A phenylalanine set between two prolines is the most distinctive residue of this site on a cupin domain-containing protein, the target for a 71-residue minibinder. All structures and outcomes here are computed predictions, not laboratory measurements.

Target sequence: MVVREAETEILTVAQVTGRLYADSSQVGGALSAQRITLGQGASGASPHHHTRASELFYVLQGAAEILTGDRVLTAEQGDLVVVPPRAVHAFAAAPGTEADLLVVVTPGIERFEYFRQLQRVAKGEAALESILDTQDLYDNHFDENQVWQQHLLRRARPFPVSVSSRGAGEGPGRMSRA

Starting binder sequence: QKTITVWAYYDPQTNRIVFVIPPEVSEDDVREVIEVLRRAFPNEELRVRRVGPYTRVSLRATEELRELARR

Predicted structure:
């Protein structure tokens, strides 16, 4: 089986571009494969795990930061990272660089429709619940992860919020001071 | 009035902007921050979650919010 790059379905959300190469049914359940391209410093997948599949990341260009289990590592062009079943993982382009990743799961997960649904949610065409309600269907289980949370905070933008002093009256001028 | 710094980032898997309130912020001030965010984004449902010592407030991302968090 050969999948030509020009034949791939392309899905774009903000600075994330996905190219869909092989879905599980096309290869007898052996694997599924996509290429994920992240703009400079862009986030990819949030923390999640698969119950039966390993996930492989091969860095084609640039560098990625990858949560694997309980730590974040940096993978550079030519590096291979393999996450075993049930290990929590997440990824983003490293600060100051893009990341271009070949992503393979094995055994395969039938999940082209999952990526299509992610794009619909991003466009406001579907509700977030449509993703959260299909975690068993796609074997994609979201996890809260303090290590990744702290990692993202080191990269997050500060956002000042003006609040009223406790006991202060409400007045027209309060809003003008935000 | 006082200024409380929170942190913002974008989650592309859920298309949500996440605001993170540091643990040193008092519970009264957390409530006030949430109300300010609710008034600033009145057409979006806020989700409030605790992640370790932090309070997370997230909402559906608009293009404006994605730009805000990218820097």
């Amino acid at each position: 089986m050969v999948v030509r790059e020009a034949e791939t379905e392309i899905l774009t959300v903000a600075q994330v571009t996905g190219r869909l190469y092989a879905d599980s049914s096309q290869v007898g359940g052996a694997l599924s494969a996509q290429r994920i391209t992240l703009g400079q410093g862009a986030s990819g997948a949030s923390p999640h795990h698969h119950t039966r599949a390993s996930e492989l990341f091969y860095v084609l260009q640039g560098a990625a930061e990858i949560l694997t289990g309980d730590r974040v590592l940096t993978a550079e062009q030519g590096d291979l990272v393999v996450v075993p079943p049930r290990a929590v993982h997440a990824f983003a382009a490293a600060p100051g660089t893009e990341a271009d990743l070949l992503v393979v799961v094995t055994p395969g997960i039938e999940r082209f429709e999952y990526f299509r649904q992610l794009q619909r949610v991003a466009k406001g065409e579907a509700a977030l619940e449509s993703i959260l309600d299909t975690q068993d269907l796609y074997d994609n289980h979201f996890d809260e992860n303090q290590v990744w949370q702290q990692h993202l905070l080191r990269r997050a933008r500060p956002f000042p919020v003006s609040v009223s002093s406790r006991g202060a009256g409400e007045g027209p001028g309060r809003m003008s001071r935000a | 009035q006082k200024t409380i710094t929170v942190w913002a980032y974008y989650d592309p898997q859920t298309n949500r902007i996440v605001f993170v309130i540091p643990p040193e912020v008092s519970e009264d001030d957390v409530r006030e921050v949430i109300e300010v965010l609710r008034r600033a984004f009145p057409n979006e449902e806020l989700r409030v979650r605790r992640v370790g010592p932090y309070t997370r407030v997230s909402l559906r991302a608009t293009e404006e919010l994605r730009e805000l968090a990218r820097r």

Each design alters the running best, and its changes carry forward only if it takes that place. Changed residues belong to the binder, and the partners they touch belong to the target.

## Design 1

The starting binder has no reliable pose, so Thr5 in its first strand has no assignable contacts. What does Thr5Met do?

Result: Predicted binding is about the same, and the start remains the running best. The longer side chain leaves the pose unsettled.

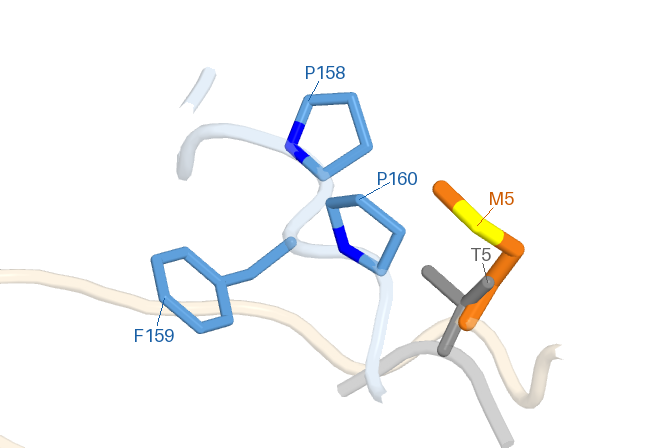
Thr5Met near target Pro158, Phe159 and Pro160, with the old side chain gray, the new one orange and target residues blue. The close-ups each come from a single predicted structure, whose polar contacts are dashed; the text goes by what most predictions agree on, which may be fewer bonds.

## Design 2

Ala8, in the same strand, also lacks defined partners. How does Ala8Ile fare?

Result: The change is computed to be favorable and is kept. Ile8 forms a backbone hydrogen bond with target Arg157 and rests against Arg157 and Phe159. A larger hydrophobic side chain probably helps hold the two strands together.

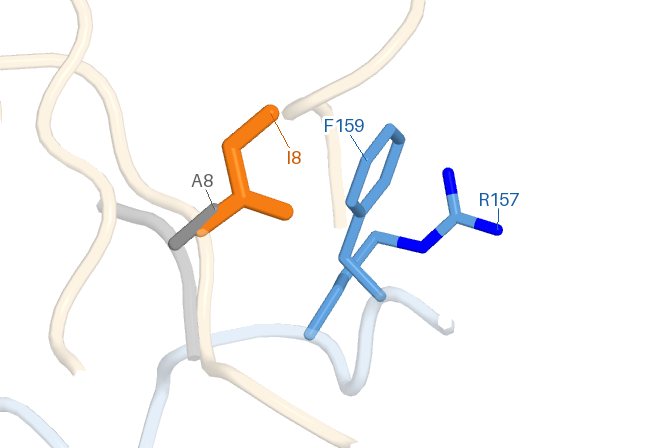
Ala8Ile beside target Arg157 and Phe159.

## Design 3

Val36, in the binder's first helix, touches target Val161 and Val163. What comes of adding a carbon with Val36Ile?

Result: Predicted binding is weaker, so valine stays. Ile36 keeps both partners and reaches Gly173, and binder Glu32 gains a hydrogen bond to the target's Ser164 backbone. However, binder Val33 loses Val161, suggesting that the added bulk shifts the helix.

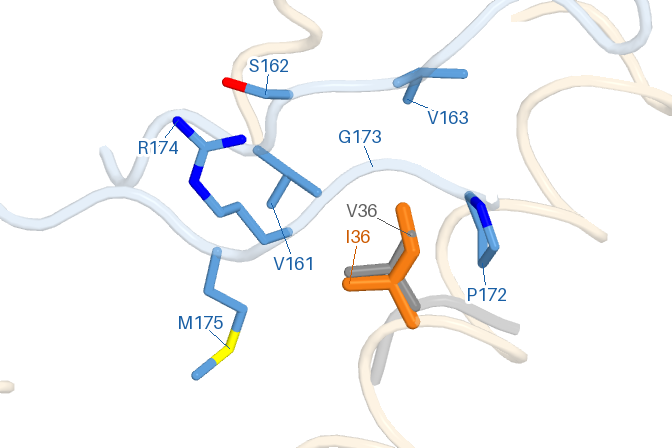
Val36Ile among target Val161, Val163 and Gly173.

## Design 4

Val20, in the second strand, lies against target Gln149 and Leu153. What follows from Val20Thr, similar in shape but more polar?

Result: The design is inferior by the score and is dropped. It has no dependable pose. Trading a methyl for a hydroxyl may cost hydrophobic contact that the interface, at this stage, cannot spare.

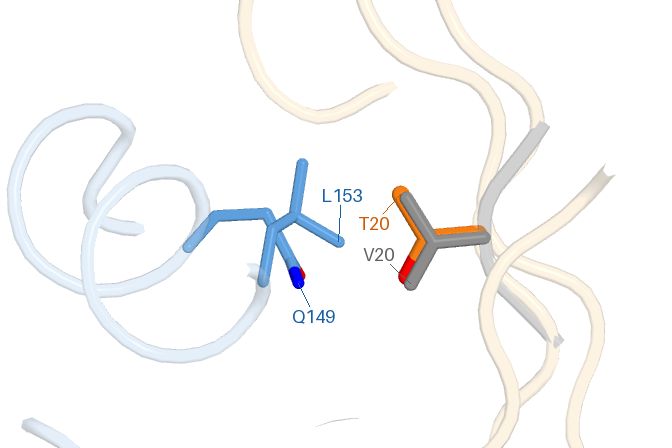
Val20Thr overlaid on the earlier pose, near target Gln149 and Leu153.

## Design 5

Loop residue Thr14 touches target Leu128, while Arg60 in the fourth strand only grazes Gly124. How does Thr14Leu/Arg60Leu compare?

Result: Predicted binding is stronger, and both changes carry forward. Leu14 stays on Leu128 and Leu60 meets Ala122, although binder Arg56 loses its salt bridge to target Glu144. Leucines plausibly suit these nonpolar helical residues, but neither change can be credited alone.

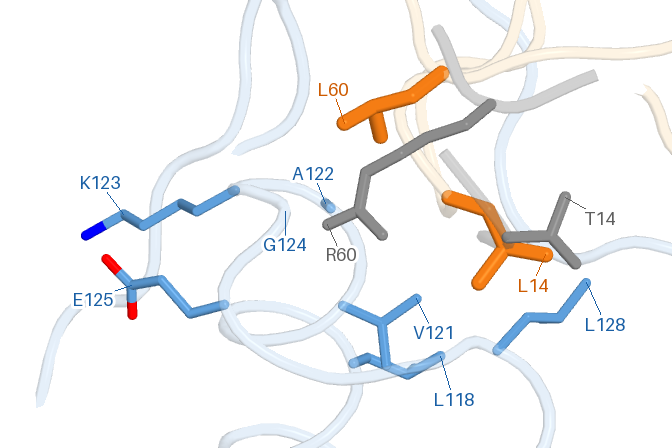
Thr14Leu/Arg60Leu near target Ala122, Gly124 and Leu128.

## Design 6

Trp7, in the first strand, spans target Leu153, Ala156, Arg157 and Pro158. Binder loop residue Gln13 touches Gly44 and Ala45 and hydrogen-bonds to the Ser46 backbone. What does Trp7Ile/Gln13Asp do?

Result: The pair is predicted to be very harmful and is discarded. The binder can no longer be placed with confidence. Losing the broad indole ring is a likely cause, though the shorter, charged aspartate may contribute.

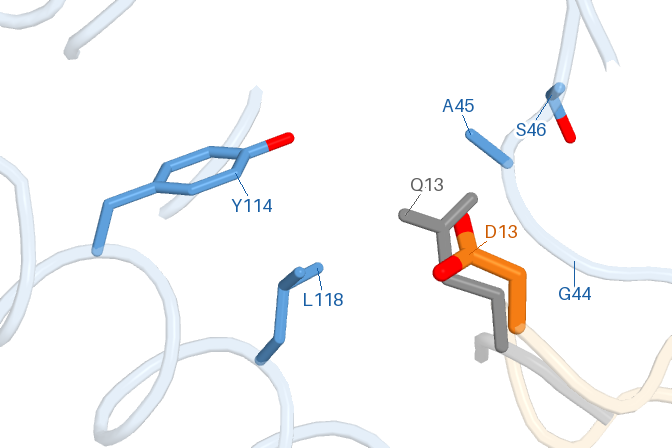
Gln13Asp overlaid on the earlier pose, near target Gly44, Ala45 and Ser46.

## Design 7

Tyr9, in the first strand, leans on target Leu152 and Ala156. What is the effect of Tyr9Arg?

Result: It is computed to be unfavorable, and the running best stands. Arg9 touches the same residues, but binder Arg56 loses its hydrogen bond to target Gln149, which may account for some of the cost.

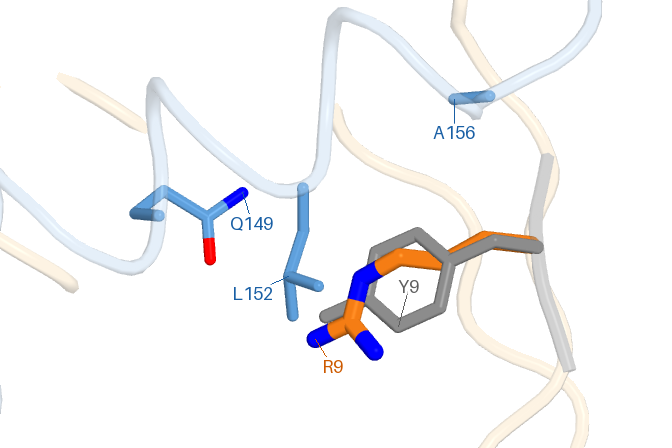
Tyr9Arg beside target Gln149, Leu152 and Ala156.

## Design 8

From the first helix, Val33 contacts target Val161. How does Val33Tyr fare?

Result: Predicted binding is far weaker, and valine is retained. The pose becomes uncertain, probably because a large ring does not fit between the binder's helix and the target's strand.

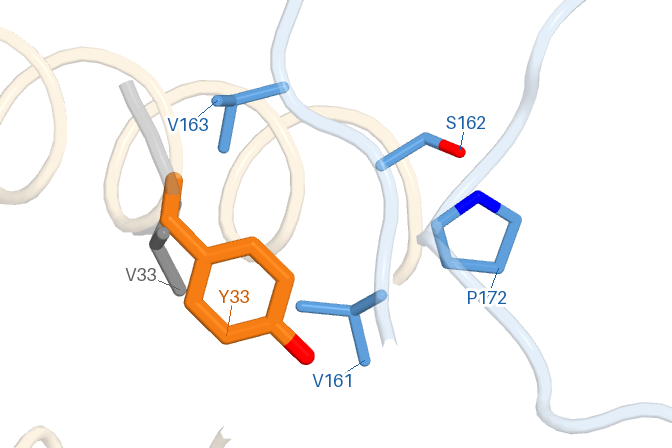
Val33Tyr near target Val161, Val163 and Pro172.

## Design 9

Arg47, in the third strand, lies against target Leu128. What happens with Arg47Tyr?

Result: This design is far superior by the score and becomes the running best. Tyr47 covers both Leu128 and Leu132, and binder Tyr9 gains a hydrogen bond to target Gln149. An aromatic ring likely suits this pair of helical leucines better than a flexible, charged chain.

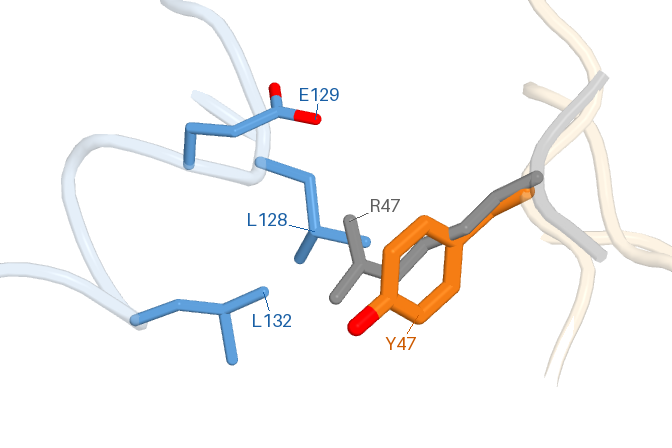
Arg47Tyr beside target Leu128, Glu129 and Leu132.

## Design 10

Ile4, in the first strand, pairs its backbone with target Val161 and touches Val163. Does Ile4Met make a difference?

Result: It is predicted to be harmful and is not kept. Met4 preserves both interactions, and binder Thr3 adds a hydrogen bond to target Ser162, so the contacts do not explain the loss. Isoleucine's greater preference for strands may matter.

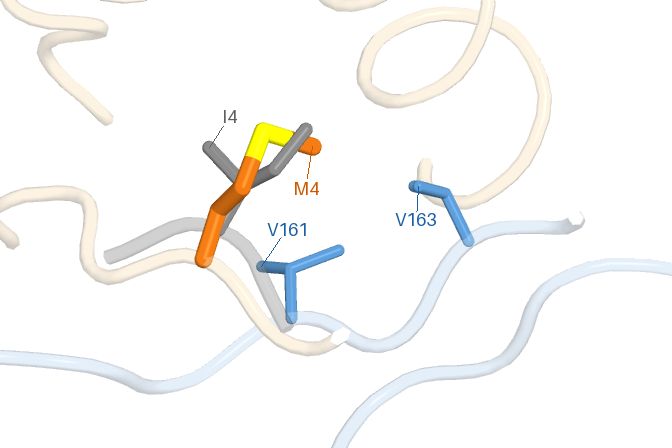
Ile4Met beside target Val161 and Val163.

## Design 11

Ile8 bonds to the backbone of target Arg157 and touches both Arg157 and Phe159. What does Ile8Met do?

Result: The change is predicted to be harmless but brings no gain, so isoleucine stays. Met8 keeps the backbone bond and Phe159 but stops packing against Arg157, while binder Arg16 reaches target Leu128. Either sizable hydrophobic residue seems to serve.

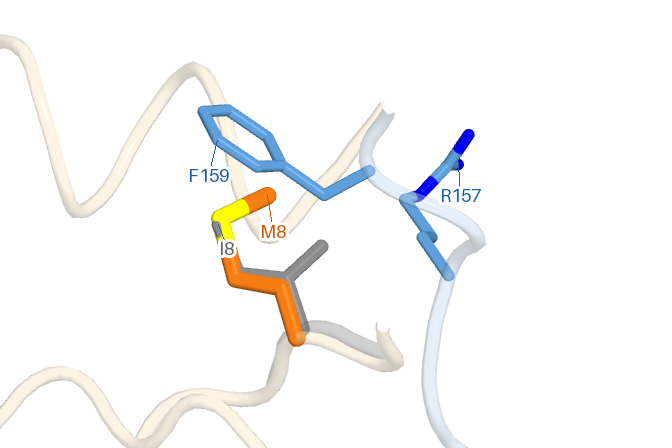
Ile8Met beside target Arg157 and Phe159.

## Design 12

Val6, in the first strand, pairs its backbone with target Phe159 and nestles against Phe159 and Val161. How does Val6Tyr compare?

Result: It is computed to be strongly unfavorable and is dropped. Tyr6 keeps the backbone bond and Val161, but neither it nor binder Phe19 packs against Phe159. Binder Tyr9 and Val20 also lose target Gln149, though Arg16 gains Leu128. The ring probably pries the neighboring surfaces apart.

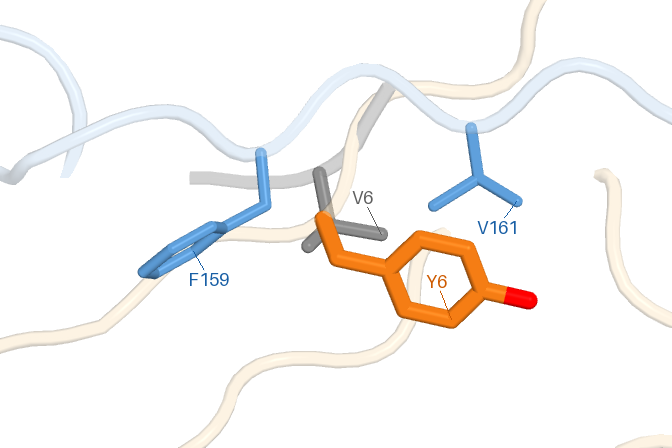
Val6Tyr beside target Phe159 and Val161.

## Design 13

Tyr9 now hydrogen-bonds to target Gln149 besides touching Leu152 and Ala156, and binder loop residue Pro12 contacts Val16 and Ser43. What comes of Tyr9Arg/Pro12Ala?

Result: The pair is predicted to be helpful, giving a new running best. Arg9 retains Leu152 and Ala156, while Ala12 touches Ala42 and Ser43. The backbones of binder Ala12 and Gln13 both bond to Ser43. Elsewhere in the binder, Arg16 gains Leu128, Tyr10 loses Ala14 and Gln13 loses Ala45.

Removing proline frees a backbone NH and may let the loop settle. Since Tyr9Arg alone is unfavorable in Design 7, Pro12Ala is the likelier contributor, but it is never tested alone and the background differs.

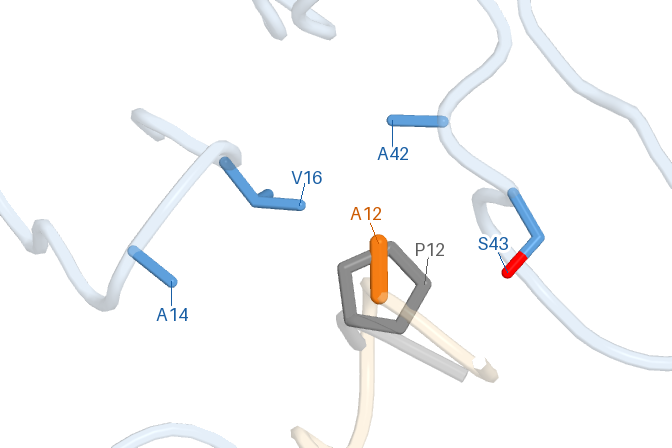
Pro12Ala among target Ala14, Val16, Ala42 and Ser43.

## Design 14

Gln1 bonds through its backbone to target Ser165, and Glu32 in the first helix touches Val163. What does Gln1Ser/Glu32Arg do?

Result: Predicted binding hardly moves, and neither change is kept. Both contacts persist, and binder Arg56 comes against target Gln149. Neither a backbone bond nor packing on valine should depend much on the polar tips exchanged here.

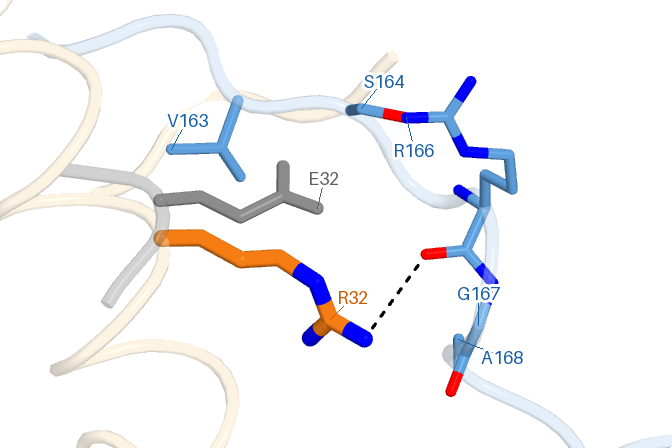
Glu32Arg near target Val163, Ser164 and Arg166.

## Design 15

The binder's C-terminal Arg71 makes a backbone hydrogen bond to target Arg157. How does Arg71Gln fare?

Result: By the score it is about level with the running best, which stays. Gln71 only brushes Arg157, suggesting that this terminal bond contributes little.

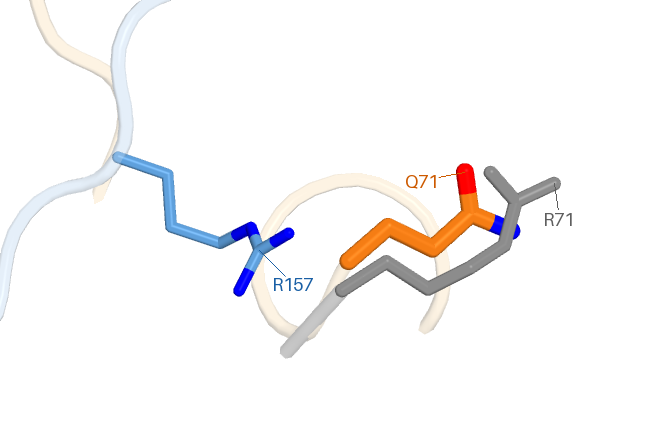
Arg71Gln beside target Arg157.

## Design 16

Arg9 touches target Leu152 and Ala156, while Phe19 in the second strand meets Phe159. What follows from Arg9Val/Phe19Val?

Result: Predicted binding is much weaker, and the pair is rejected. Val9 merely skims Leu153 and Ala156, and Val19 has no lasting partner. Binder Ile8 stops packing against Arg157, although Gln13 gains target Leu118. The valines seem too short, but their effects cannot be separated.

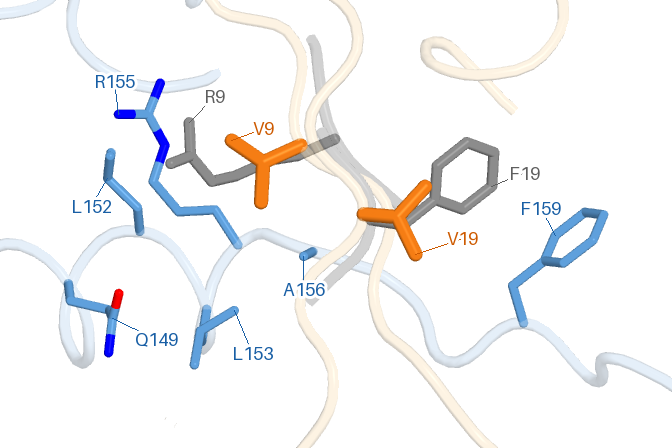
Arg9Val/Phe19Val near target Leu152, Leu153, Ala156 and Phe159.

## Design 17

Gln13 shares a backbone hydrogen bond with target Ser43 and touches Gly44, while binder Val20 rests on Leu153. What happens with Gln13Ala/Val20Thr?

Result: The pair is computed to be neutral and is not carried forward. Ala13 keeps both interactions, and Thr20 holds Leu153 while hydrogen-bonding to Gln149. Binder Ala12 no longer packs against Ser43. Compared with Design 4, a more developed interface may accommodate the hydroxyl, or Gln13Ala may offset its cost.

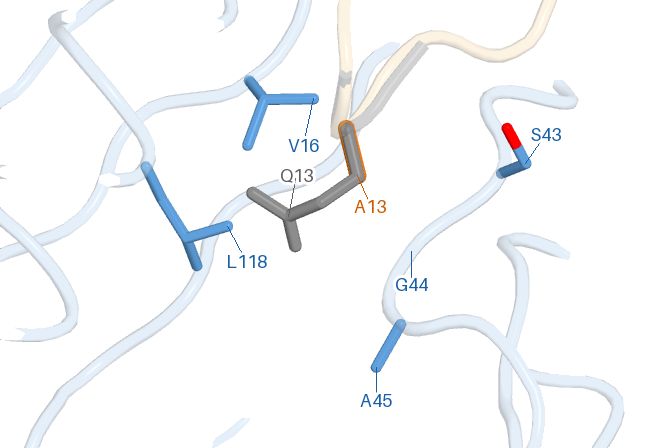
Gln13Ala near target Ser43, Gly44 and Ala45.

## Design 18

Loop residue Ser26 has no consistent partner, and Arg56 in the fourth strand scarcely reaches target Gln149. How does Ser26Asp/Arg56Ser compare?

Result: Predicted binding is essentially unchanged, so the running best stands. Asp26 remains uninvolved, and Ser56 hydrogen-bonds to Gln149. Binder Asp28 gains a salt bridge to target Arg166, but binder Arg31 approaches the like-charged target Arg177, so gains and repulsion may cancel.

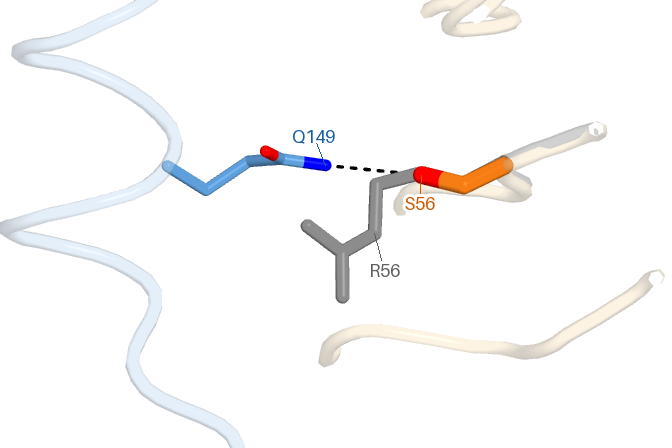
Arg56Ser beside target Gln149.

## What this target wants

The overall best is Design 13, carrying Ala8Ile/Tyr9Arg/Pro12Ala/Thr14Leu/Arg47Tyr/Arg60Leu. Its interface is confidently modelled, and its predicted binding is far stronger than the start's.

Final binder sequence: QKTITVWIRYDAQLNRIVFVIPPEVSEDDVREVIEVLRRAFPNEELYVRRVGPYTRVSLLATEELRELARR

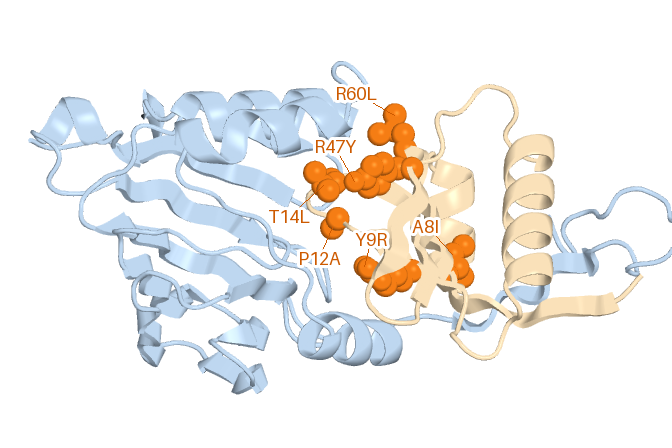
The final complex, with the target pale blue, the binder pale orange and side chains that differ from the start as orange spheres.

The predictions favor a binder strand whose positions 2, 4, 6 and 8 pair with the backbones of target Val163, Val161, Phe159 and Arg157. They prefer isoleucine at 4, compact valine at 6 and a sizable hydrophobic residue at 8, supported by valines at helix positions 33 and 36. Binder Trp7 and Phe19 appear worth keeping, though each is changed only as part of a pair.

Beyond that strand, the predictions favor tyrosine at 47 over target Leu128 and Leu132, leucines at 14 and 60 taken together, and a loop at 12 and 13 whose backbone reaches target Ser43. They argue against tyrosine at 6 or 33, extra bulk at 36, methionine at 4, and shortening positions 9 and 19 together.